# Designing a minibinder against a bacterial YbaK domain protein

The target is a bacterial YbaK/aminoacyl-tRNA synthetase-associated domain-containing protein: MIEKSITEFLELYKINHEMMECDPDLADTELFCNHYNIPKSNSGNAIIVASKKEPFIYSACLVTAEYKLDVNKTVRKLMGVKRLSFASAEKTKELTNMMIGGVTIVGLPKDLKIYVDNNIQELEYIIIGGGTRSQKIKLPTSELTKIPNVEFIEGLGLPIVS

The starting binder has 78 residues: QNYNGEEFEVTEEMMDEMVDSVPEDKQEKIKKFLEKMIKDGTVITYKEFVKMFVDAVGTGKGLARQIAYYVVDDYLEN

Predicted structure:
């Protein structure tokens, strides 16, 4: 099961963390943050992006809930392609073996590139998905460097303007 | 770039991209939602659309918000 694979990943790479059980009905970031008194700035969204044409290439991107992923400029340049989209729900599950709404950057295939918004390193901790809607992972941001294939990108997220 | 007050109409291309990215069990509902907007010629602001789309998806709202942002941003910029 994906939850076991994530636990094994965290243990293999010696990633300090707190596993947080989550009511699946409260897994959406805003509901989760309100119920558990977590700032949205400490909650991360992991998104799989895909090139639109062959050769198909993919990456995982992490931004906080207060930012939108800059797919059409920053990620496009990083991946060296003309057009990107979010990976389909089907492809995301195929690549990650994770449930939509629980996609995370721990336990991903070793050949999947991971881009993390650099401003996340300024936080003490980040809460990310746990592979399913039943758990979240809280980890010190210093632990992110232990994840293979992580690259920190300045300006990966754009601020959401009210 | 602040697009919050920018008005637009949903296109079939935007609909196709948004539907593919939402959870499989939500795809039919979201397709019908967006088809109605297209049929009615609904003109809507960026900010209002993002809120309505996220509410229509219902679960996975963080991902839904991100989907709406990138698809509409791409449309407005091209």
């Amino acid at each position: 099961m994906i939850e076991k694979s994530i636990t094994e990943f965290l243990e293999l790479y010696k990633i300090n963390h707190e596993m947080m059980e989550c009511d699946p009905d409260l897994a959406d970031t805003e509901l989760f943050c309100n119920h558990y008194n977590i700032p949205k700035s400490n909650s991360g969204n992991a998104i799989i992006v895909a090139s639109k044409k062959e050769p198909f290439i993919y990456s995982a991107c992490l931004v906080t809930a207060e930012y939108k992923l800059d797919v059409n400029k920053t990620v496009r340049k990083l991946m060296g392609v003309k057009r990107l989209s979010f990976a389909s729900a089907e492809k995301t599950k195929e690549l990650t073996n994770m449930m939509i709404g629980g996609v995370t950057i721990v336990g991903l295939p070793k050949d999947l590139k991971i881009y993390v918004d650099n401003n996340i390193q300024e936080l003490e901790y980040i809460i990310i998905g746990g592979g399913t809607r039943s758990q979240k992972i809280k980890l010190p941001t210093s632990e992110l460097t232990k994840i293979p294939n992580v690259e920190f990108i300045e300006g990966l997220g754009l601020p959401i303007v009210s | 770039q602040n697009y919050n007050g920018e008005e637009f109409e949903v296109t079939e291309e935007m609909m196709d991209e948004m539907v593919d990215s939402v959870p499989e069990d939500k795809q039919e509902k979201i397709k019908k939602f967006l088809e109605k907007m297209i049929k009615d010629g609904t003109v809507i602001t960026y900010k209002e659309f993002v809120k309505m789309f996220v509410d229509a998806v219902g679960t996975g709202k963080g991902l839904a918000r991100q989907i709406a942002y990138y698809v509409v941003d791409d449309y407005l910029e091209n």

The site centers on target strands carrying hydrophobic I47 and F86 and positively charged K68. Surrounding loops add more positive charge (K52, K73, R83), polar N72, and hydrophobic I160 and V161. The binder meets this surface mainly through helix 4.

Every structure and binding outcome here comes from computation rather than experiment. Each trial alters the template, meaning the best design so far.

## Trial 1

Binder helix 4 takes I to V at position 67 and E to D at position 77. I67 rests against target F86, and E77 forms a salt bridge with target K73. With these substitutions in place, the binder is predicted to underperform the template badly. No reliable bound arrangement emerges, so contacts cannot explain the loss.

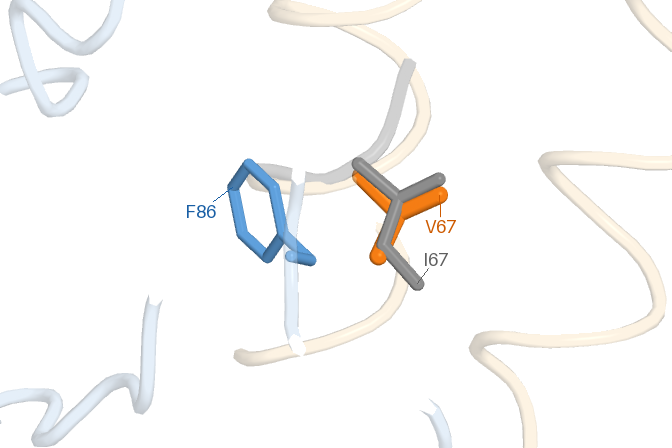
I to V at position 67 beside target F86, with the old side chain gray, the new one orange and target residues blue. Only one of the repeated predictions is pictured each time, with dashes for its possible hydrogen bonds; only those that persist from model to model count as bonds in the text.

## Trial 2

The binder takes E to Q at loop position 9 and D to R at position 20 in helix 1. E9 has no stable target contact, while D20 shares a backbone hydrogen bond with target A89. Introduced into the template, the pair produces a predicted gain in binding and is carried forward. Q9 remains unengaged. R20 keeps the backbone bond and adds packing against target S88, plausibly through its longer reach.

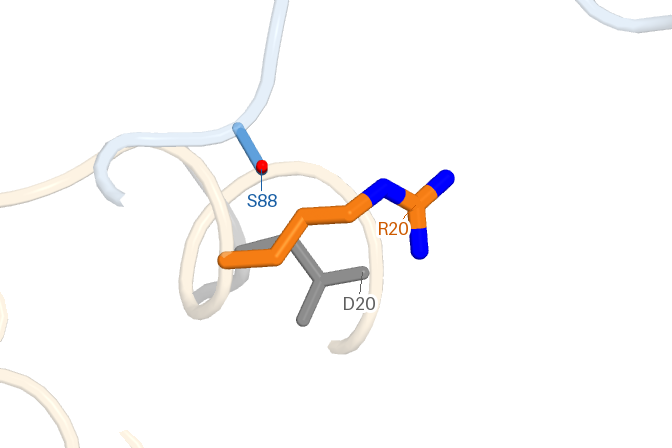
D to R at position 20, with target S88.

## Trial 3

The substitutions are N to W at loop position 2 and D to S at position 74 in helix 4. N2 touches target V161, while D74 contacts target N72 and pairs with R83. When you put both into the binder, predicted affinity falls sharply. W2 leaves V161, and binder N4 loses its hydrogen bond to that residue's backbone. Neutral S74 still bonds to N72 but cannot form the salt bridge. Either loss could matter.

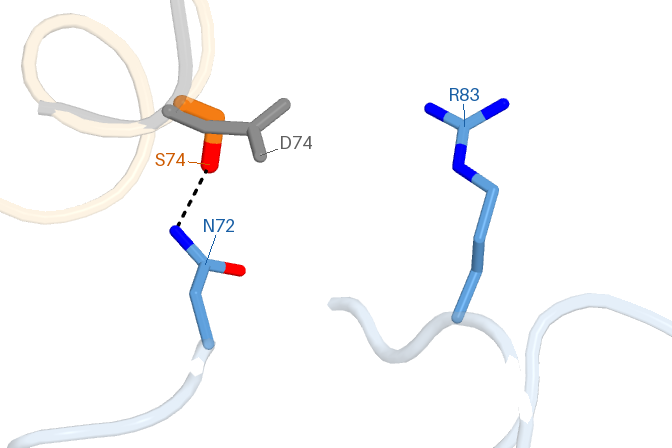
D to S at position 74, with target N72 and R83.

## Trial 4

Helix 1 takes S to I at position 21, and helix 4 takes Y to L at position 69. S21 grazes target F86 through A89, and Y69 lies against target K68 and I160. Against the target, the pair makes for a worse predicted binder. I21 reaches F86, L69 keeps both partners, and binder D25 gains a salt bridge to target R133. However, binder E17, R20 and Y46 lose contacts with target K52, S88 and K68, respectively, which may outweigh the gains.

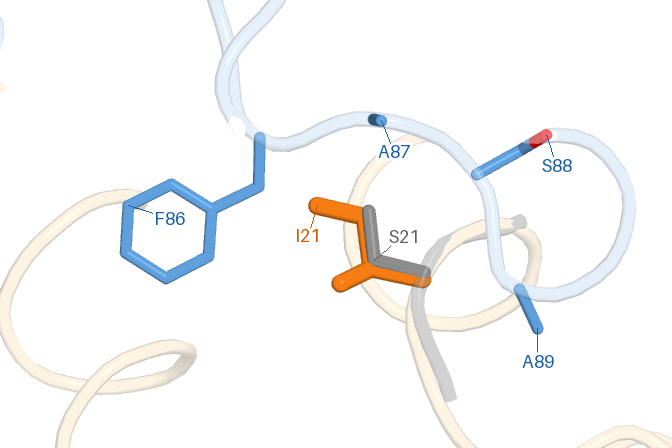
S to I at position 21, with target F86 through A89.

## Trial 5

Helix 4 takes Y to F at position 69 and D to V at position 73. Y69 touches target K68 and I160, and D73 forms a salt bridge with K68. With both in place, the modelled binder appears to fall far short of the template. Its placement is uncertain, though removing a hydroxyl and a negative charge beside a lysine could be costly.

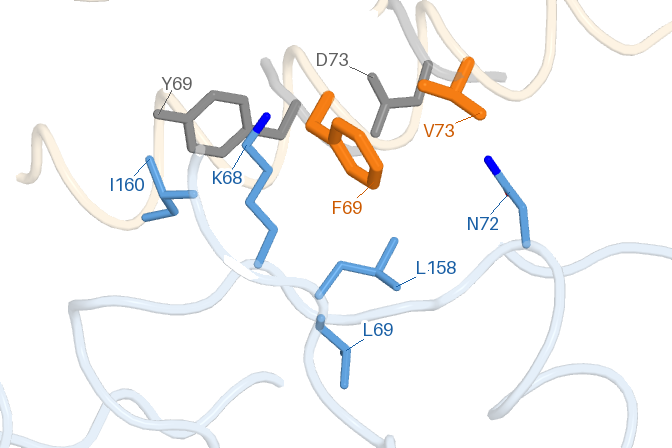
Y to F at position 69 and D to V at position 73, with target K68, N72 and I160.

## Trial 6

The binder takes N to F at position 2 and E to D at position 13 in helix 1. N2 touches target V161, and E13 skims target K52 and R83. Introduced into the template, the pair produces a large predicted loss in binding. Neither new residue holds a contact, and binder N4 again loses its bond to V161. An aromatic ring at position 2 may displace the loop, while aspartate may be too short at 13.

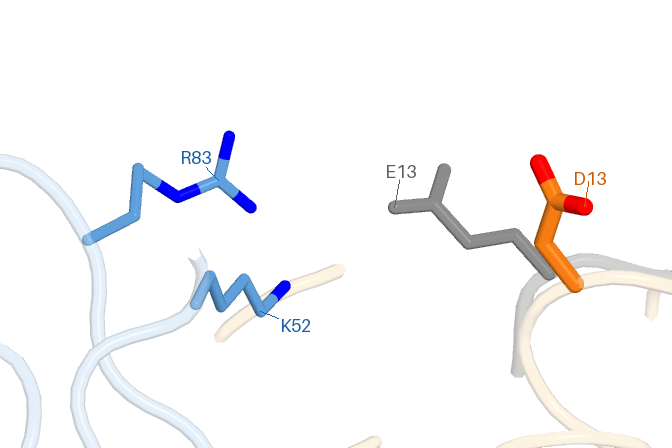
E to D at position 13, with target K52 and R83.

## Trial 7

Helix 3 takes E to D at position 48, and helix 4 takes Y to G at position 70. E48 has no lasting target contact. Y70 packs against target V71, S85 and F86 and bonds to the L84 backbone. When you put both into the binder, predicted affinity rises, and this becomes the template.

D48 stays unengaged, while the G70 backbone bonds to target N72. Binder L63, V71 and D74 gain contacts with target I47, F86 and K52, respectively, although Q66 leaves F86 and D74 loses its hydrogen bond to N72. Glycine usually destabilizes helices, but removing the ring may let this one sit closer.

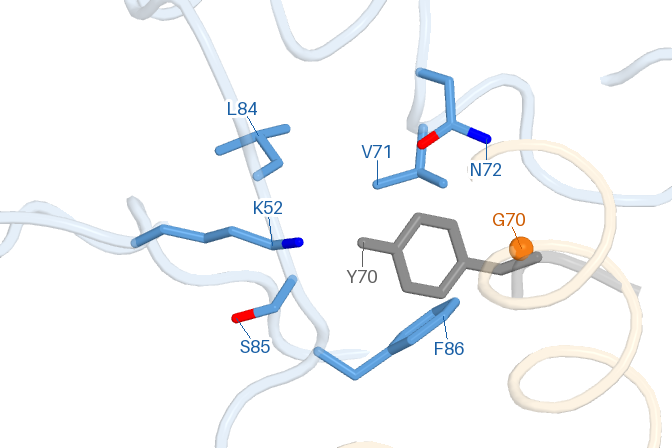
Y to G at position 70, with target V71, N72, L84, S85 and F86.

## Trial 8

The binder takes N to Y at both positions 2 and 4. N2 touches target V161, and N4 bonds to its backbone. Against the target, these substitutions make for a worse predicted binder. Y2 disengages, and Y4 trades the hydrogen bond for packing on V161. Compact asparagines seem to fit this loop better.

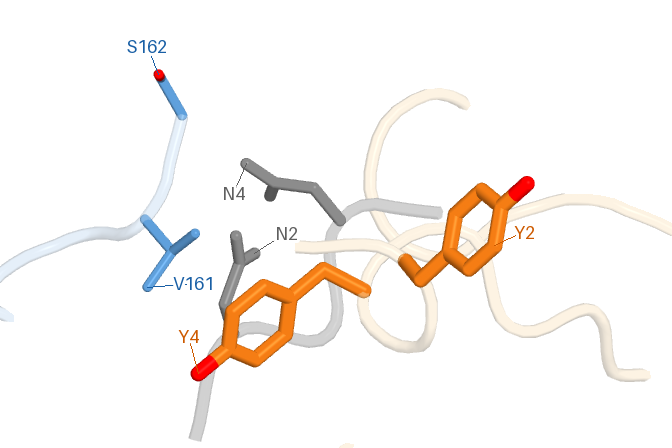
N to Y at positions 2 and 4, with target V161 and S162.

## Trial 9

Helix 4 takes G to E at position 62 and I to V at position 67. G62 only brushes target N45, and I67 rests on target F86. With both in place, the binder is predicted to outbind the template and replaces it. E62 packs against target T29 and N45, plausibly filling empty space, and V67 retains F86. Binder E17 gains a hydrogen bond to target S85, and L63 shifts from target I47 to I100. Valine also appears in trial 1, so a losing pair need not condemn both members.

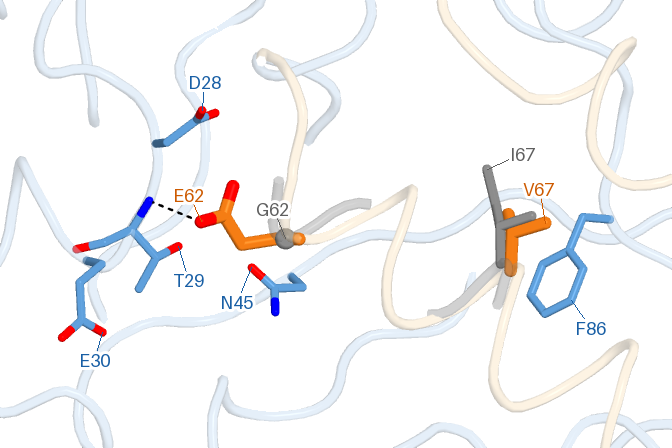
G to E at position 62 and I to V at position 67, with target T29, N45 and F86.

## Trial 10

The binder takes D to S at position 73 and D to V at position 74. These aspartates pair with target K68 and R83, respectively, and D74 also touches target N72. Introduced into the template, the substitutions produce a predicted loss in binding. Both new residues contact N72, but the salt bridges vanish, as does binder G70's backbone bond. Neutral contacts seem a poor replacement for complementary charge.

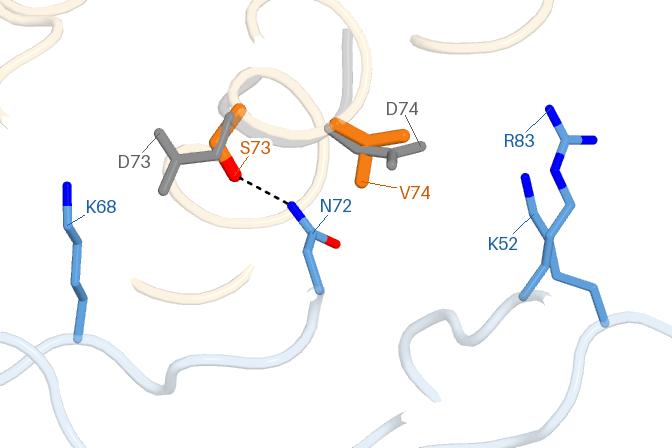
D to S at position 73 and D to V at position 74, with target K68, N72 and R83.

## Trial 11

The substitutions are E to Q at position 62 and G to L at position 70. E62 lies against target T29 and N45, and G70 bonds to target N72. When you put both into the binder, predicted affinity drops steeply. Q62 keeps its packing and adds a bond to the backbone of target A65. L70 trades the N72 bond for target V71, S85 and F86, much like the earlier tyrosine, and binder N2 leaves target V161. Bulk at 70 may hold the helix away.

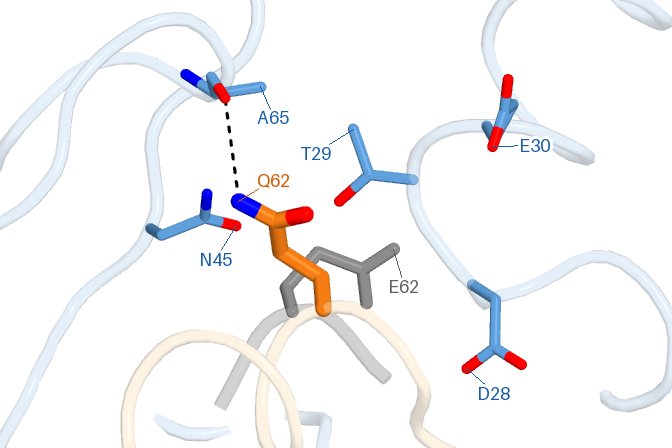
E to Q at position 62, with target T29, N45 and A65.

## Trial 12

The binder takes E to S at position 62 and Y to E at position 69. E62 touches target T29 and N45, and Y69 covers target K68 and I160. Against the target, the pair makes for a much worse predicted binder. S62 scarcely reaches its partners, and E69 only grazes K68 despite its opposite charge. Lost packing is a likely cause.

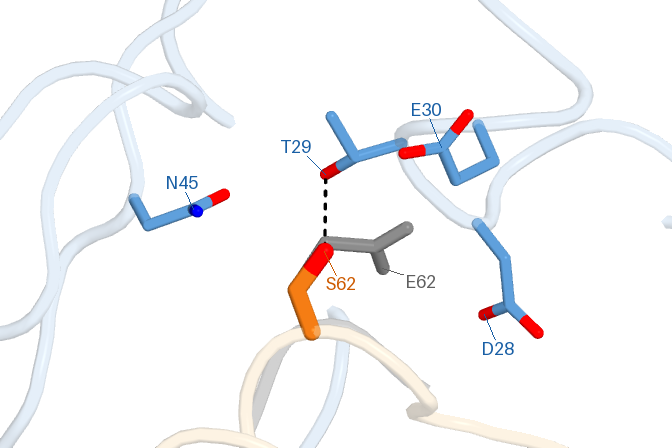
E to S at position 62, with target T29 and N45.

## Trial 13

Helix 3 takes Y to W at position 46, and helix 4 takes V to K at position 67. Y46 hydrogen-bonds to target K68, and V67 touches target F86. With both in place, the binder is expected to trail the template by a wide margin. There is no dependable complex to inspect, but tryptophan lacks the hydroxyl, and lysine may bury a charge against F86.

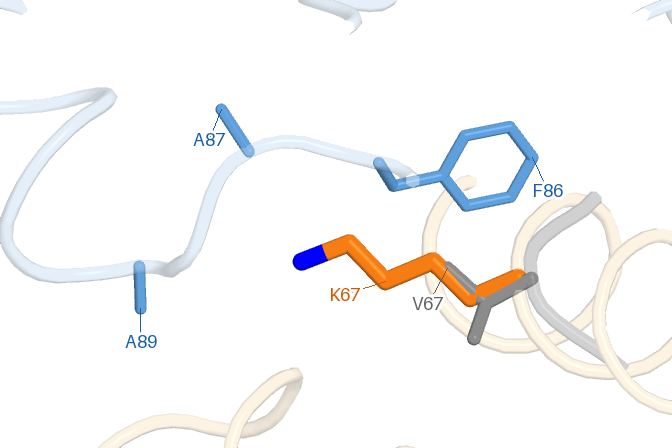
V to K at position 67, with target F86, A87 and A89.

## Trial 14

The binder takes E to N at position 24 in helix 2 and Y to W at position 46. E24 pairs with target K93 near the like-charged E90, and Y46 bonds to target K68. Introduced into the template, the pair produces a large computed loss in binding. N24 removes the repulsion but also the salt bridge. W46 hardly reaches K68, binder D73 loses its bridge to that lysine, and N2 and N4 release target V161. The larger ring may disturb this region.

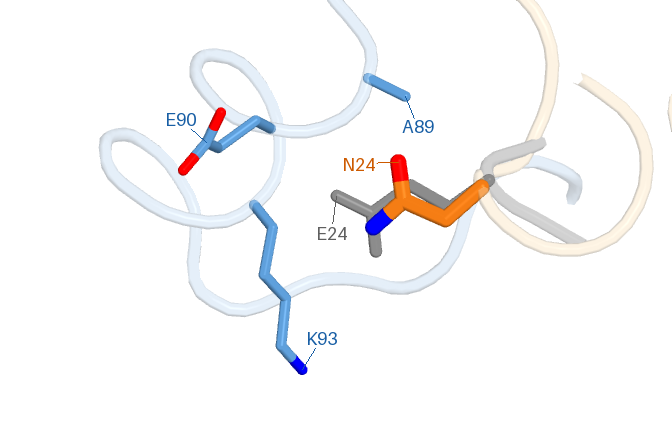
E to N at position 24, with target A89, E90 and K93.

## Trial 15

The substitutions are Y to F at position 46 and Y to D at position 69. Both tyrosines contact target K68, and Y69 also touches target I160. When you put these into the binder, predicted affinity falls sharply. F46, lacking the hydroxyl, disengages. D69 gains a salt bridge to K68 but leaves I160, and the binder again releases target V161. Added charge apparently cannot replace what the tyrosines supply.

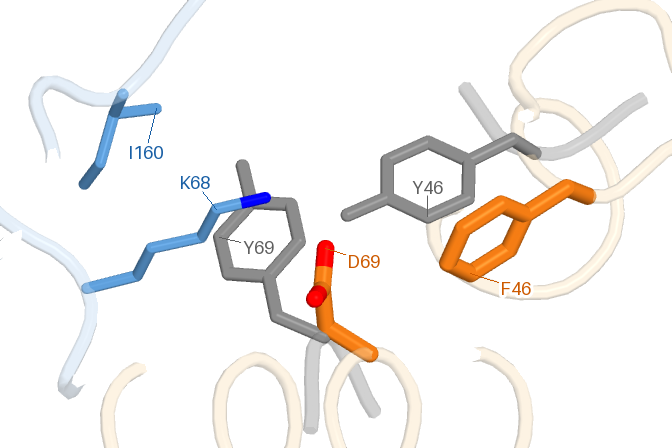
Y to F at position 46 and Y to D at position 69, with target K68 and I160.

## Trial 16

The binder takes S to L at position 21 and Y to F at position 69. S21 skims target F86 through A89, and Y69 rests on target K68 and I160. Against the target, the pair makes for a far worse predicted binder. L21 reaches F86 and F69 keeps both partners, but binder N2 and N4 lose target V161, and E13 loses its salt bridge to target K52. Bulk at 21 or the missing hydroxyl may shift the binder.

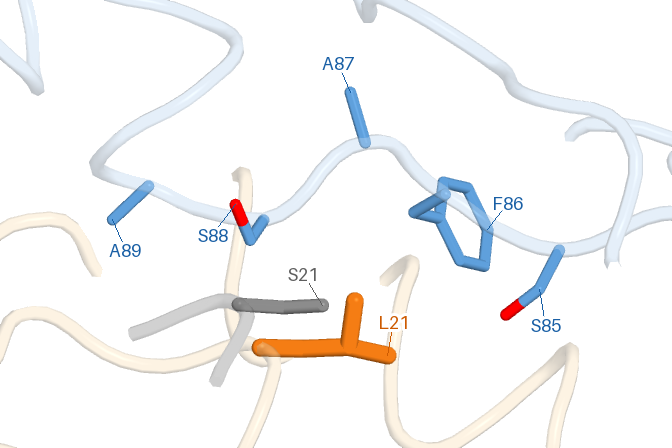
S to L at position 21, with target S85 through A89.

## What this target wants

The best design comes from trial 9, carries Q9, R20, D48, E62, V67 and G70, and is predicted to bind far better than the start: QNYNGEEFQVTEEMMDEMVRSVPEDKQEKIKKFLEKMIKDGTVITYKDFVKMFVDAVGTGKELARQVAYGVVDDYLEN

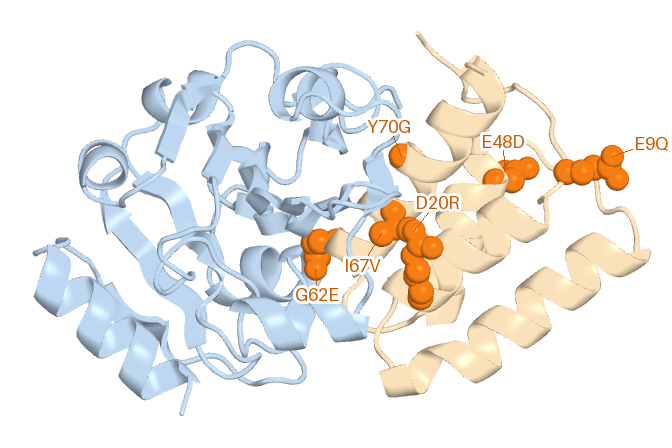
The final complex, with the target pale blue, the binder pale orange and side chains that differ from the start as orange spheres.

The final interface is modelled with confidence, but every trial pairs two substitutions, so individual preferences remain inferences.

Along binder helix 4, the predictions favor a long side chain such as glutamate at 62, a compact hydrophobe at 67 against target F86, and glycine at 70. They favor surrounding target K68 with Y46, Y69 and D73, and meeting target K52 and R83 with acids at 13, 17 and 74. At the edges, they favor arginine at 20 against target S88, glutamate at 24 near target K93, and asparagines at 2 and 4 beside target V161.

The predictions disfavor aromatics at 2, bulky residues at 21 or 70, lysine at 67, neutralizing 73 or 74, and replacing tyrosine at 46 or 69, even when the replacement gains a contact of its own.